# Side-chain swaps in a minibinder against a SaV-like protein

The target is a SaV-like protein, or possibly one domain of it. Its binding site lies mainly along a helix near the C-terminus, where basic and polar side chains adjoin a hydrophobic patch.

Target sequence: MKAMDLDFDMALAAARLMESEGGSFAGHIARAFYVADSTNRERLLTAFDDLFCKFYRQYRIDQLTKGESK

Starting binder, 87 residues: NNLTGKERRTIRALLKGLAEIHDIFIALIDKLKAGKADKAEVRRIVREKSKRIRALAKGVANFPGDKEAHKQLRNARKQKRVIDRLL

The predicted pose of the binder on its target:
Amino acid sequence: MKAMDLDFDMALAAARLMESEGGSFAGHIARAFYVADSTNRERLLTAFDDLFCKFYRQYRIDQLTKGESK
Amino acid sequence: NNLTGKERRTIRALLKGLAEIHDIFIALIDKLKAGKADKAEVRRIVREKSKRIRALAKGVANFPGDKEAHKQLRNARKQKRVIDRLL
């Protein structure tokens, strides 16, 4: 999995968990992602690929335990 | 008490292995939920990756204080339970 392959909604889901469950560094990266334009979002996803992927994986785990409305 | 460089590299390798299994299991769950999975192929993959999870678990057990490694091990097991339920 590559963070650049996440669509905007998937990457945003990862960023929200980085802010709520990550340490202060992950939280700062998430807040930068919220305000970034498309060019800077790509820079963030590339530079912090492992971080975004880790939290996207956690998002998917959380969805498995909560049950989603369709 | 502090982790050596070798121990840190070992934990990184364990986390990488667990992430690889996670990505495979996400894809299997998506196919099963969509009704597009070959269940015999899914059973074969799950059997193979379960062996890998057991090997990774032995490695993770050497690091009882590494909360992230134990969390990712629990996540892999949770995903396996979901796949088994969907089969």

All structures and binding changes come from a computational model of the interface, not from measurement. Each mutant is built from and compared with the parent sequence, meaning the best design so far, and its swaps are discarded unless stated otherwise.

## The central contacts of helices 1 and 3

The first mutant has glutamine in place of Asp23, a residue of binder helix 1 that forms a salt bridge with target Arg57, rests against target Met1 and hydrogen-bonds to its backbone. The predicted direction for binding is steeply downward. The model cannot place this mutant reliably on the target, so its contacts are unknown, but losing the charge and fit of aspartate is a plausible cause.

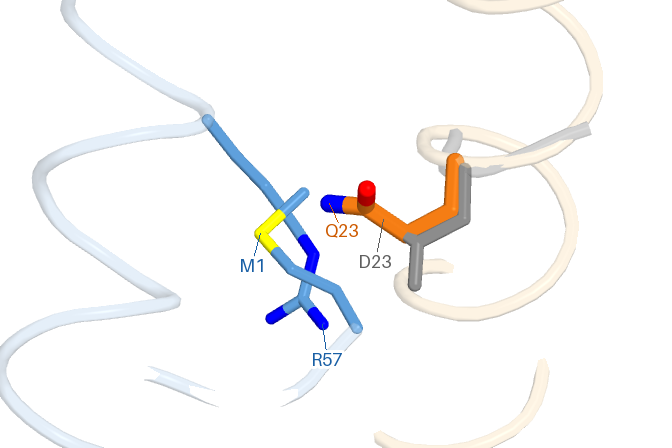
Glutamine (orange) in place of Asp23 (gray), overlaid on the parent pose, with target Met1 and Arg57 (blue). Dashes in these pictures mark polar contacts in a single prediction; the text follows the consensus of the predictions, so the two can differ.

Leucine in place of Ile26 alters a helix 1 residue that lies against target Arg60. The swap makes predicted binding stronger and is carried forward. Leucine keeps that contact, and binder Glu68 gains a salt bridge to target Lys54, although contacts from binder Ala19, Lys71 and Lys78 lapse. Moving the branch point away from the backbone may suit the helix and seat it better.

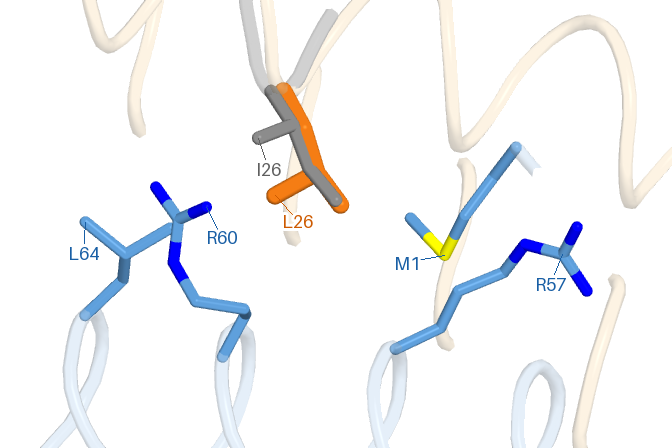
Leucine in place of Ile26, with target Met1, Arg57, Arg60 and Leu64.

On helix 3, the next mutant has tyrosine in place of Gln72, which grazes target Lys54, and arginine in place of Asn75, which hydrogen-bonds to target Gln58 and touches target Ile61. Modelled binding after these swaps is, tentatively, much reduced. No dependable arrangement of the complex emerges. The larger side chains may crowd the target helix, but neither can be blamed individually.

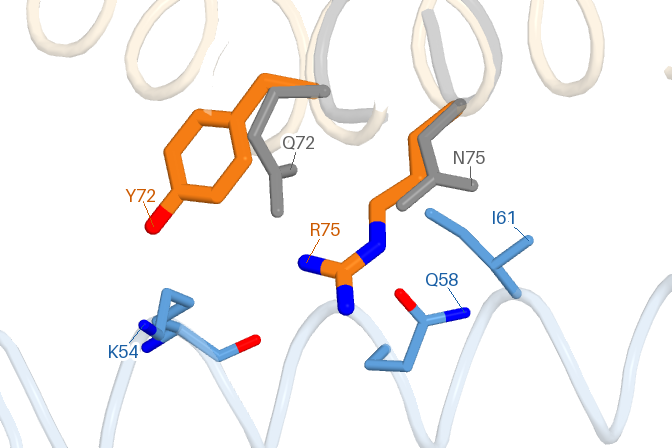
Tyrosine and arginine in place of Gln72 and Asn75, overlaid on the parent pose, with target Lys54, Gln58 and Ile61.

Proline in place of Asp23 comes with aspartate in place of Asn75, changing the partners of target Met1 and Arg57 and of target Gln58 and Ile61, respectively. In simulations, this mutant binds far less favorably than the parent sequence. Binder Pro23 merely leans on target Arg57, while Asp75 keeps the asparagine's contacts but sits near target Asp62. The missing salt bridge, repulsion between acids and proline's strain on a helix could all contribute.

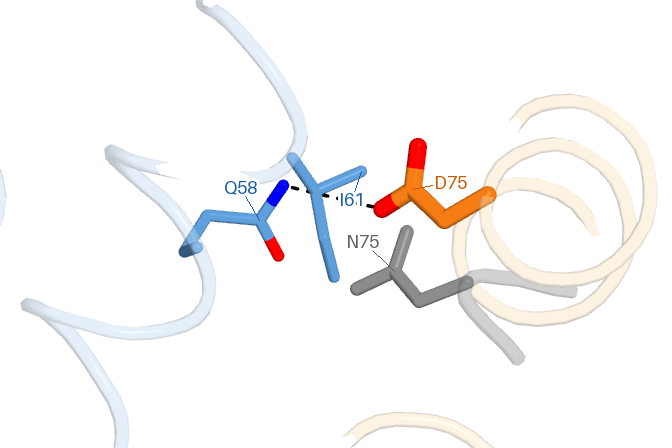
Aspartate in place of Asn75, with target Gln58 and Ile61.

Aspartate in place of Asn75 is then tried alone, again changing the partner of target Gln58 and Ile61. It would seem to leave predicted affinity lower. Aspartate still touches Ile61 but makes no hydrogen bond to Gln58, which bonds to binder Lys71 instead, and binder Asp23 loses its bond to target Met1. The site may prefer a neutral amide, which can donate a hydrogen bond.

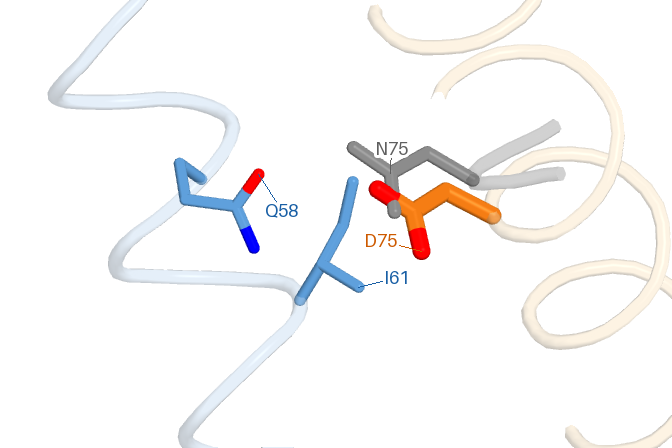
Aspartate in place of Asn75, beside target Gln58 and Ile61.

Another mutant has glutamate in place of Asp23, the partner of target Met1 and Arg57, and tyrosine in place of Lys78, which only brushes target Ile61. The pair is predicted to be highly detrimental to binding. The complex is too uncertain to show contacts, so the cause could be the longer acid, the bulky ring or both.

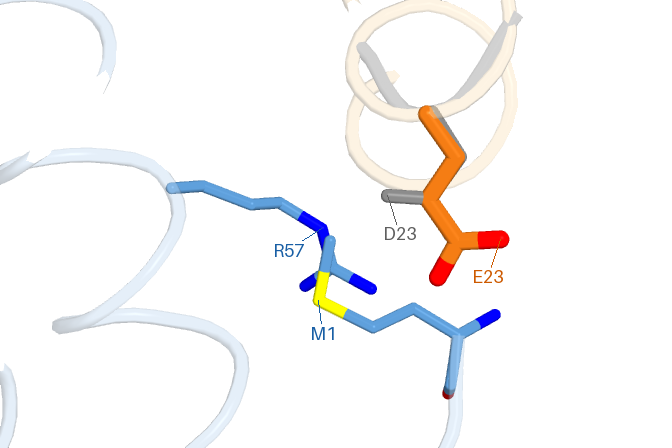
Glutamate in place of Asp23, overlaid on the parent pose, with target Met1 and Arg57.

## The hydrophobic patch and its polar neighbors

Glutamate in place of Gln79 puts a charge on a helix 3 residue resting against target Ile61. The computed effect on binding has no clear direction, and the parent sequence stays. Glutamate preserves the contact, which suggests that it depends on the carbon stem the two side chains share.

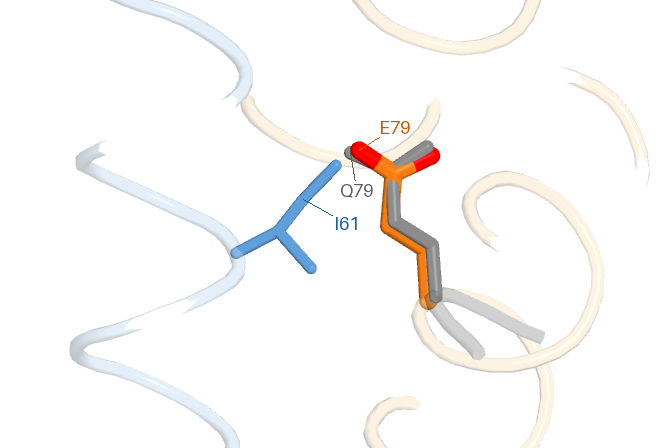
Glutamate in place of Gln79, with target Ile61.

The next mutant has leucine in place of both Gln72, which skims target Lys54, and Gln79, which meets target Ile61. Together they make predicted binding stronger, and both enter the parent sequence. Binder Leu79 lies against Ile61, while Leu72 has no lasting partner. Binder Leu26 also reaches target Arg57, and binder Lys71 bonds to target Gln58. A better hydrophobic match at position 79 is a reasonable explanation, though that swap is not tested alone.

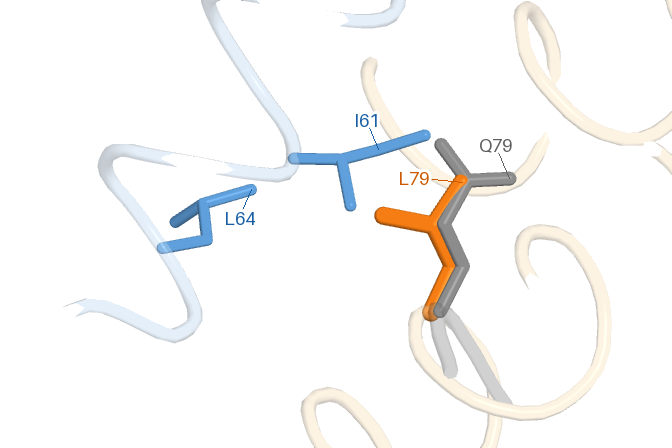
Leucine in place of Gln79, with target Ile61 and Leu64.

Asparagine in place of Asp23 keeps the size but removes the charge of the residue holding target Met1 and Arg57. Predicted binding after this swap is, tentatively, reduced. Asparagine barely reaches Arg57 and no longer engages Met1. Since the shape hardly changes, the negative charge appears to matter.

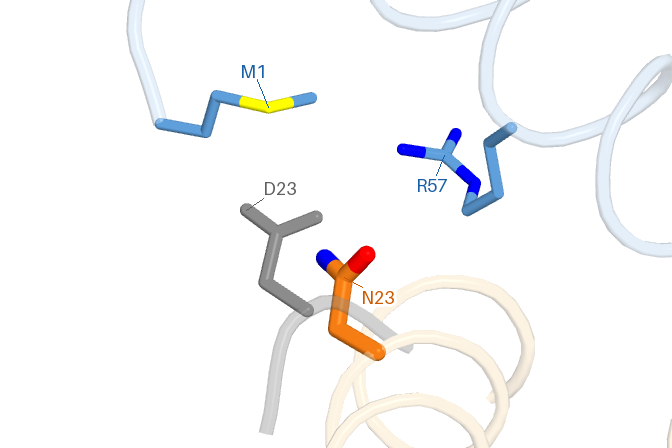
Asparagine in place of Asp23, with target Met1 and Arg57.

Leucine in place of Lys71, which hydrogen-bonds to target Gln58, is paired with arginine in place of Leu79, which contacts target Ile61. In simulations, the mutant binds much less favorably than the parent sequence. The model settles on no trustworthy binding mode. Removing a hydrogen-bond donor or bringing a large cation to the hydrophobic patch might be responsible.

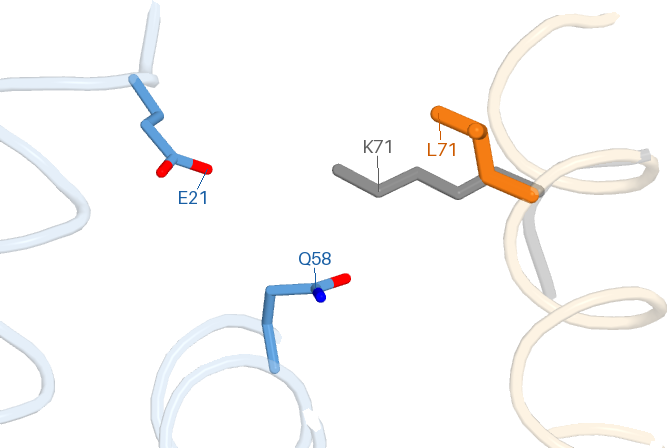
Leucine in place of Lys71, overlaid on the parent pose, with target Glu21 and Gln58.

A triple mutant has glutamate in place of His22 and tyrosine in place of both Asn75 and Arg81. The histidine grazes target Arg57 and Ile61, the asparagine engages target Gln58 and Ile61, and the arginine sits near the like-charged target Lys70. These swaps would seem to leave computed affinity far lower. Binder Glu22 touches Ile61, Tyr75 covers Gln58 and Ile61 without a hydrogen bond, and Tyr81 meets target Glu68. Binder Asp23 also releases target Met1, so the new packing may be a poor trade.

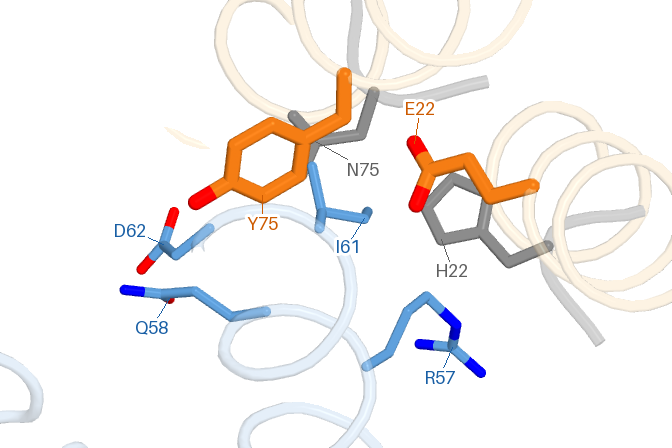
Glutamate and tyrosine in place of His22 and Asn75, with target Arg57, Gln58, Ile61 and Asp62.

Methionine in place of Ile29 lengthens the helix 1 side chain that sits against target Leu64. The model rates it as likely detrimental to binding. Methionine keeps this contact, but despite gains elsewhere, binder Asp23 parts from target Met1 and binder Leu26 from target Arg57. The longer chain may shift helix 1.

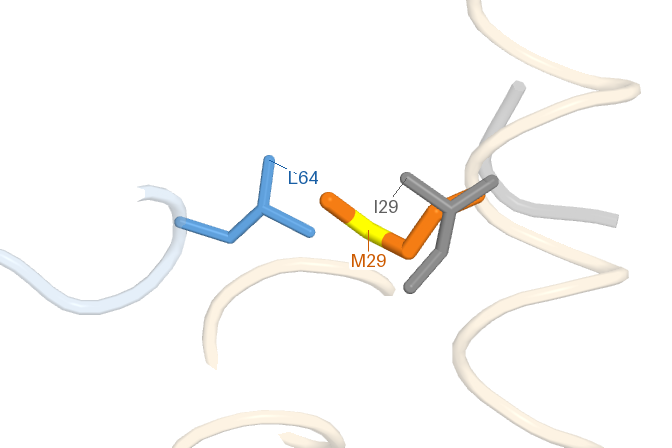
Methionine in place of Ile29, with target Leu64.

## Along the target helix, from Lys54 to Leu64

Glutamate in place of Ala19 adds an acid where helix 1 only lightly touches target Arg57. The predicted direction for binding is downward. Glutamate does form a salt bridge with Arg57, but binder Leu26 loses its contact there. Because the arginine already pairs with binder Asp23, another acid may add little while disturbing the packing.

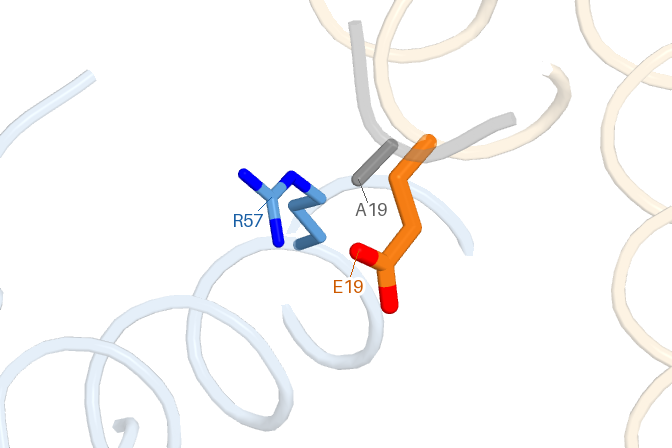
Glutamate in place of Ala19, with target Arg57.

The following mutant has methionine in place of Leu26, which lies along target Arg57 and Arg60, and serine in place of binder Glu68, which pairs with target Lys54. The swaps make modelled binding much weaker. Methionine spreads over target Arg60, Ile61 and Leu64, while serine finds no steady partner. Binder Asp23 and Asn75 lose their hydrogen bonds to target Met1 and Gln58, and the polar losses probably outweigh the added packing.

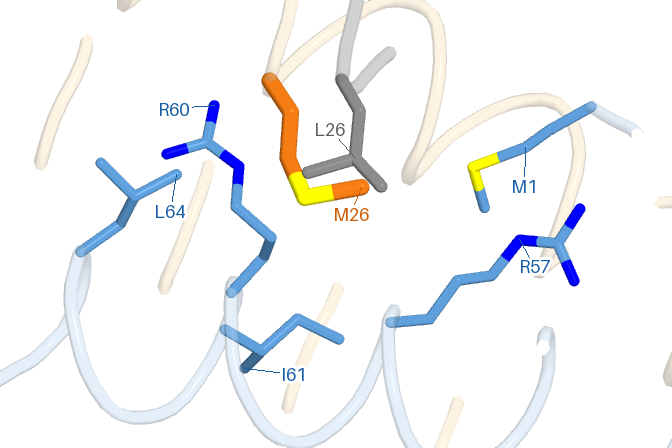
Methionine in place of Leu26, with target Met1, Arg57, Arg60, Ile61 and Leu64.

Glycine in place of Ala19, at the edge of target Arg57, accompanies histidine in place of binder Glu68, the salt-bridge partner of target Lys54. Expected binding after these swaps is, tentatively, greatly reduced. Neither new residue holds onto the target, and binder Asp23 loses target Met1. The missing charge pair may be to blame, as may glycine's tendency to loosen helices.

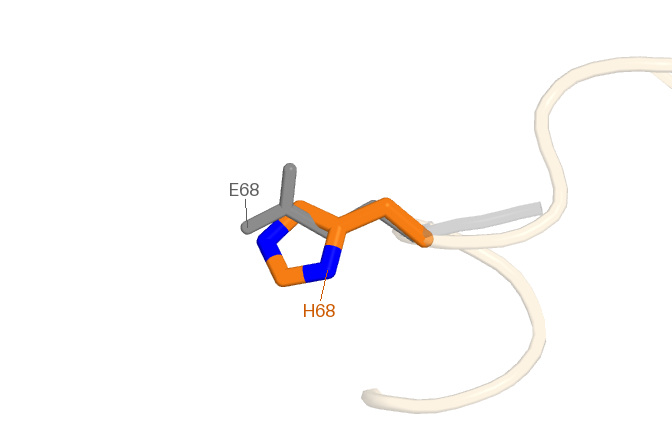
Histidine in place of binder Glu68, with the parent binder overlaid on the mutant's pose and no target residue near enough to draw.

Arginine in place of Ile29 changes the residue facing target Leu64. In simulations, this mutant binds far less favorably than the parent sequence. Its position on the target is left unresolved. Taken with the methionine result, this suggests that the spot suits a compact hydrophobic side chain better than a long one, especially one bearing a charge.

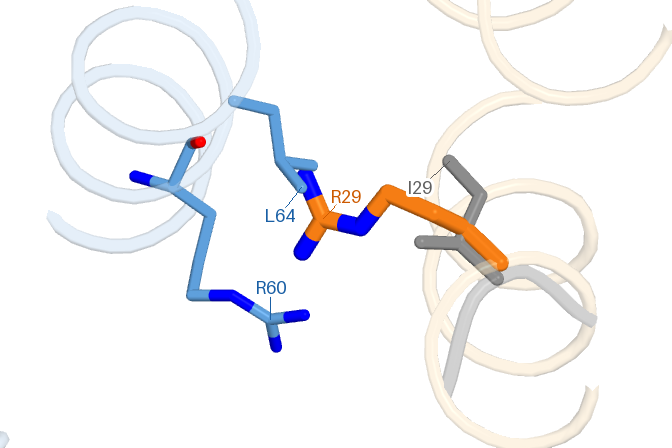
Arginine in place of Ile29, overlaid on the parent pose, with target Arg60 and Leu64.

Serine in place of Ala27, aspartate in place of binder Glu68 and glutamine in place of Leu72 come together. Of the old residues, only the glutamate has a steady partner, target Lys54. The combination would seem to leave predicted affinity higher, and it becomes the parent sequence. Aspartate keeps the salt bridge, glutamine brushes target Lys54 and Gln58, and serine makes no lasting contact. Binder Lys71 trades its bond to Gln58 for a salt bridge with target Glu21. That bridge also appears in mutants predicted to bind worse, so the contacts do not clearly explain the gain.

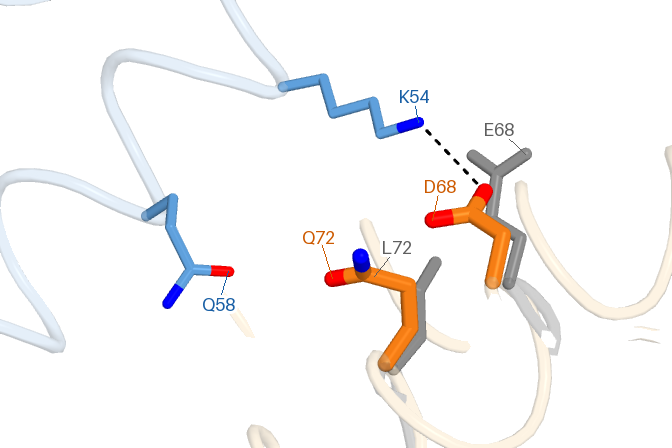
Aspartate and glutamine in place of binder Glu68 and Leu72, with target Lys54 and Gln58.

Histidine in place of Asp23, which holds target Met1 and Arg57, is combined with leucine in place of Arg81, which just reaches target Glu68. By the model's estimate, the pair is likely to be very detrimental to binding. Histidine only skims Arg57, and leucine has no stable contact. Loss of the aspartate's interactions is a probable cause, although the leucine may contribute.

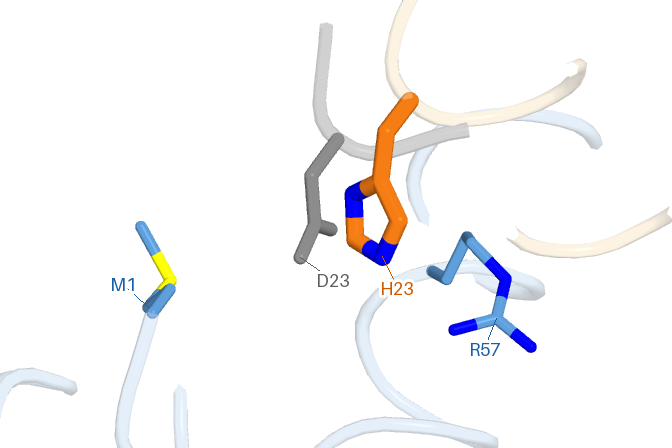
Histidine in place of Asp23, with target Met1 and Arg57.

A charge-preserving mutant has glutamate in place of Asp23, arginine in place of Lys71 and lysine in place of Arg81. The old residues respectively hold target Met1 and Arg57, pair with target Glu21 and graze target Glu68. The predicted direction for binding is sharply downward. The salt bridges to Arg57 and Glu21 survive, and the lysine lightly touches target Glu68 and Ser69, but binder Glu23 does not engage Met1. Length as well as charge may therefore matter at position 23, though the swaps are not separated.

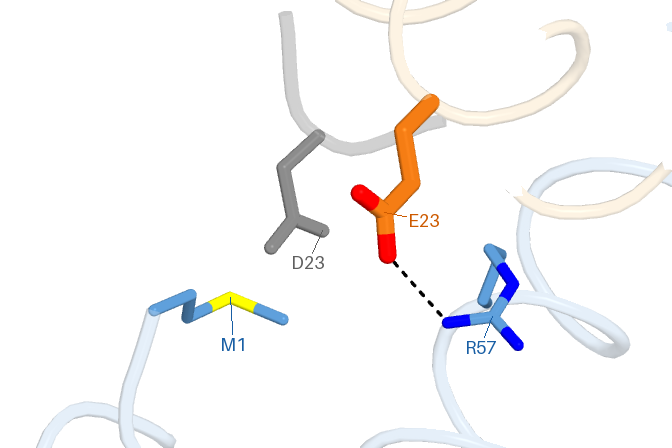
Glutamate in place of Asp23, with target Met1 and Arg57.

## The interface as a whole

The best design has leucine in place of Ile26, serine in place of Ala27, aspartate in place of Glu68 and leucine in place of Gln79, with position 72 back at its original glutamine. It is predicted to bind far better than the starting binder, and its interface is modelled with confidence.

Final sequence: NNLTGKERRTIRALLKGLAEIHDIFLSLIDKLKAGKADKAEVRRIVREKSKRIRALAKGVANFPGDKDAHKQLRNARKLKRVIDRLL

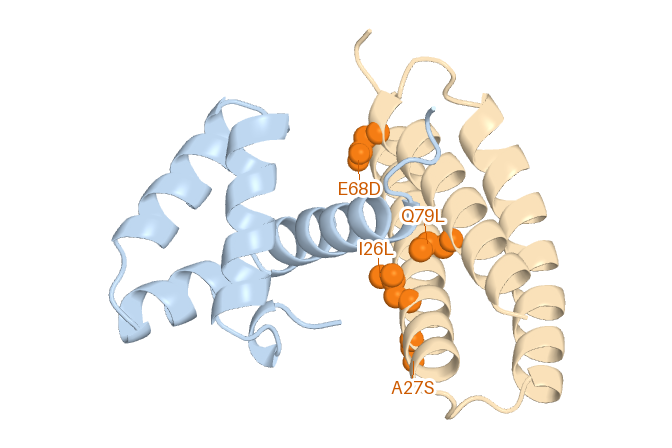
The whole final complex, with the target pale blue, the binder pale orange and side chains that differ from the start as orange spheres.

On binder helix 1, the predictions most consistently favor aspartate at position 23, a short acid that pairs with target Arg57 while bonding to the backbone of target Met1. Every mutant that replaces it fares worse, as do those that loosen its hold on Met1 from elsewhere. They also favor leucine at 26, against target Arg57 and Arg60, and a compact hydrophobic residue such as isoleucine at 29, against target Leu64. Binder His22 rests on Arg57 and binder Asp30 pairs with Arg60, though neither is tested alone.

On helix 3, the predictions favor a small neutral amide at 75 for target Gln58 and Ile61. With less certainty, because the swaps come in combination, they favor leucine at 79 for Ile61 and an acid at 68 for target Lys54. Binder Lys71 and Arg85 complete the modelled interface through salt bridges to target Glu21 and Glu68, respectively.

The predictions disfavor long side chains at binder position 29, an extra acid at 19 or 75, and combinations that put bulky residues at 75 or gain packing at the cost of established hydrogen bonds and salt bridges.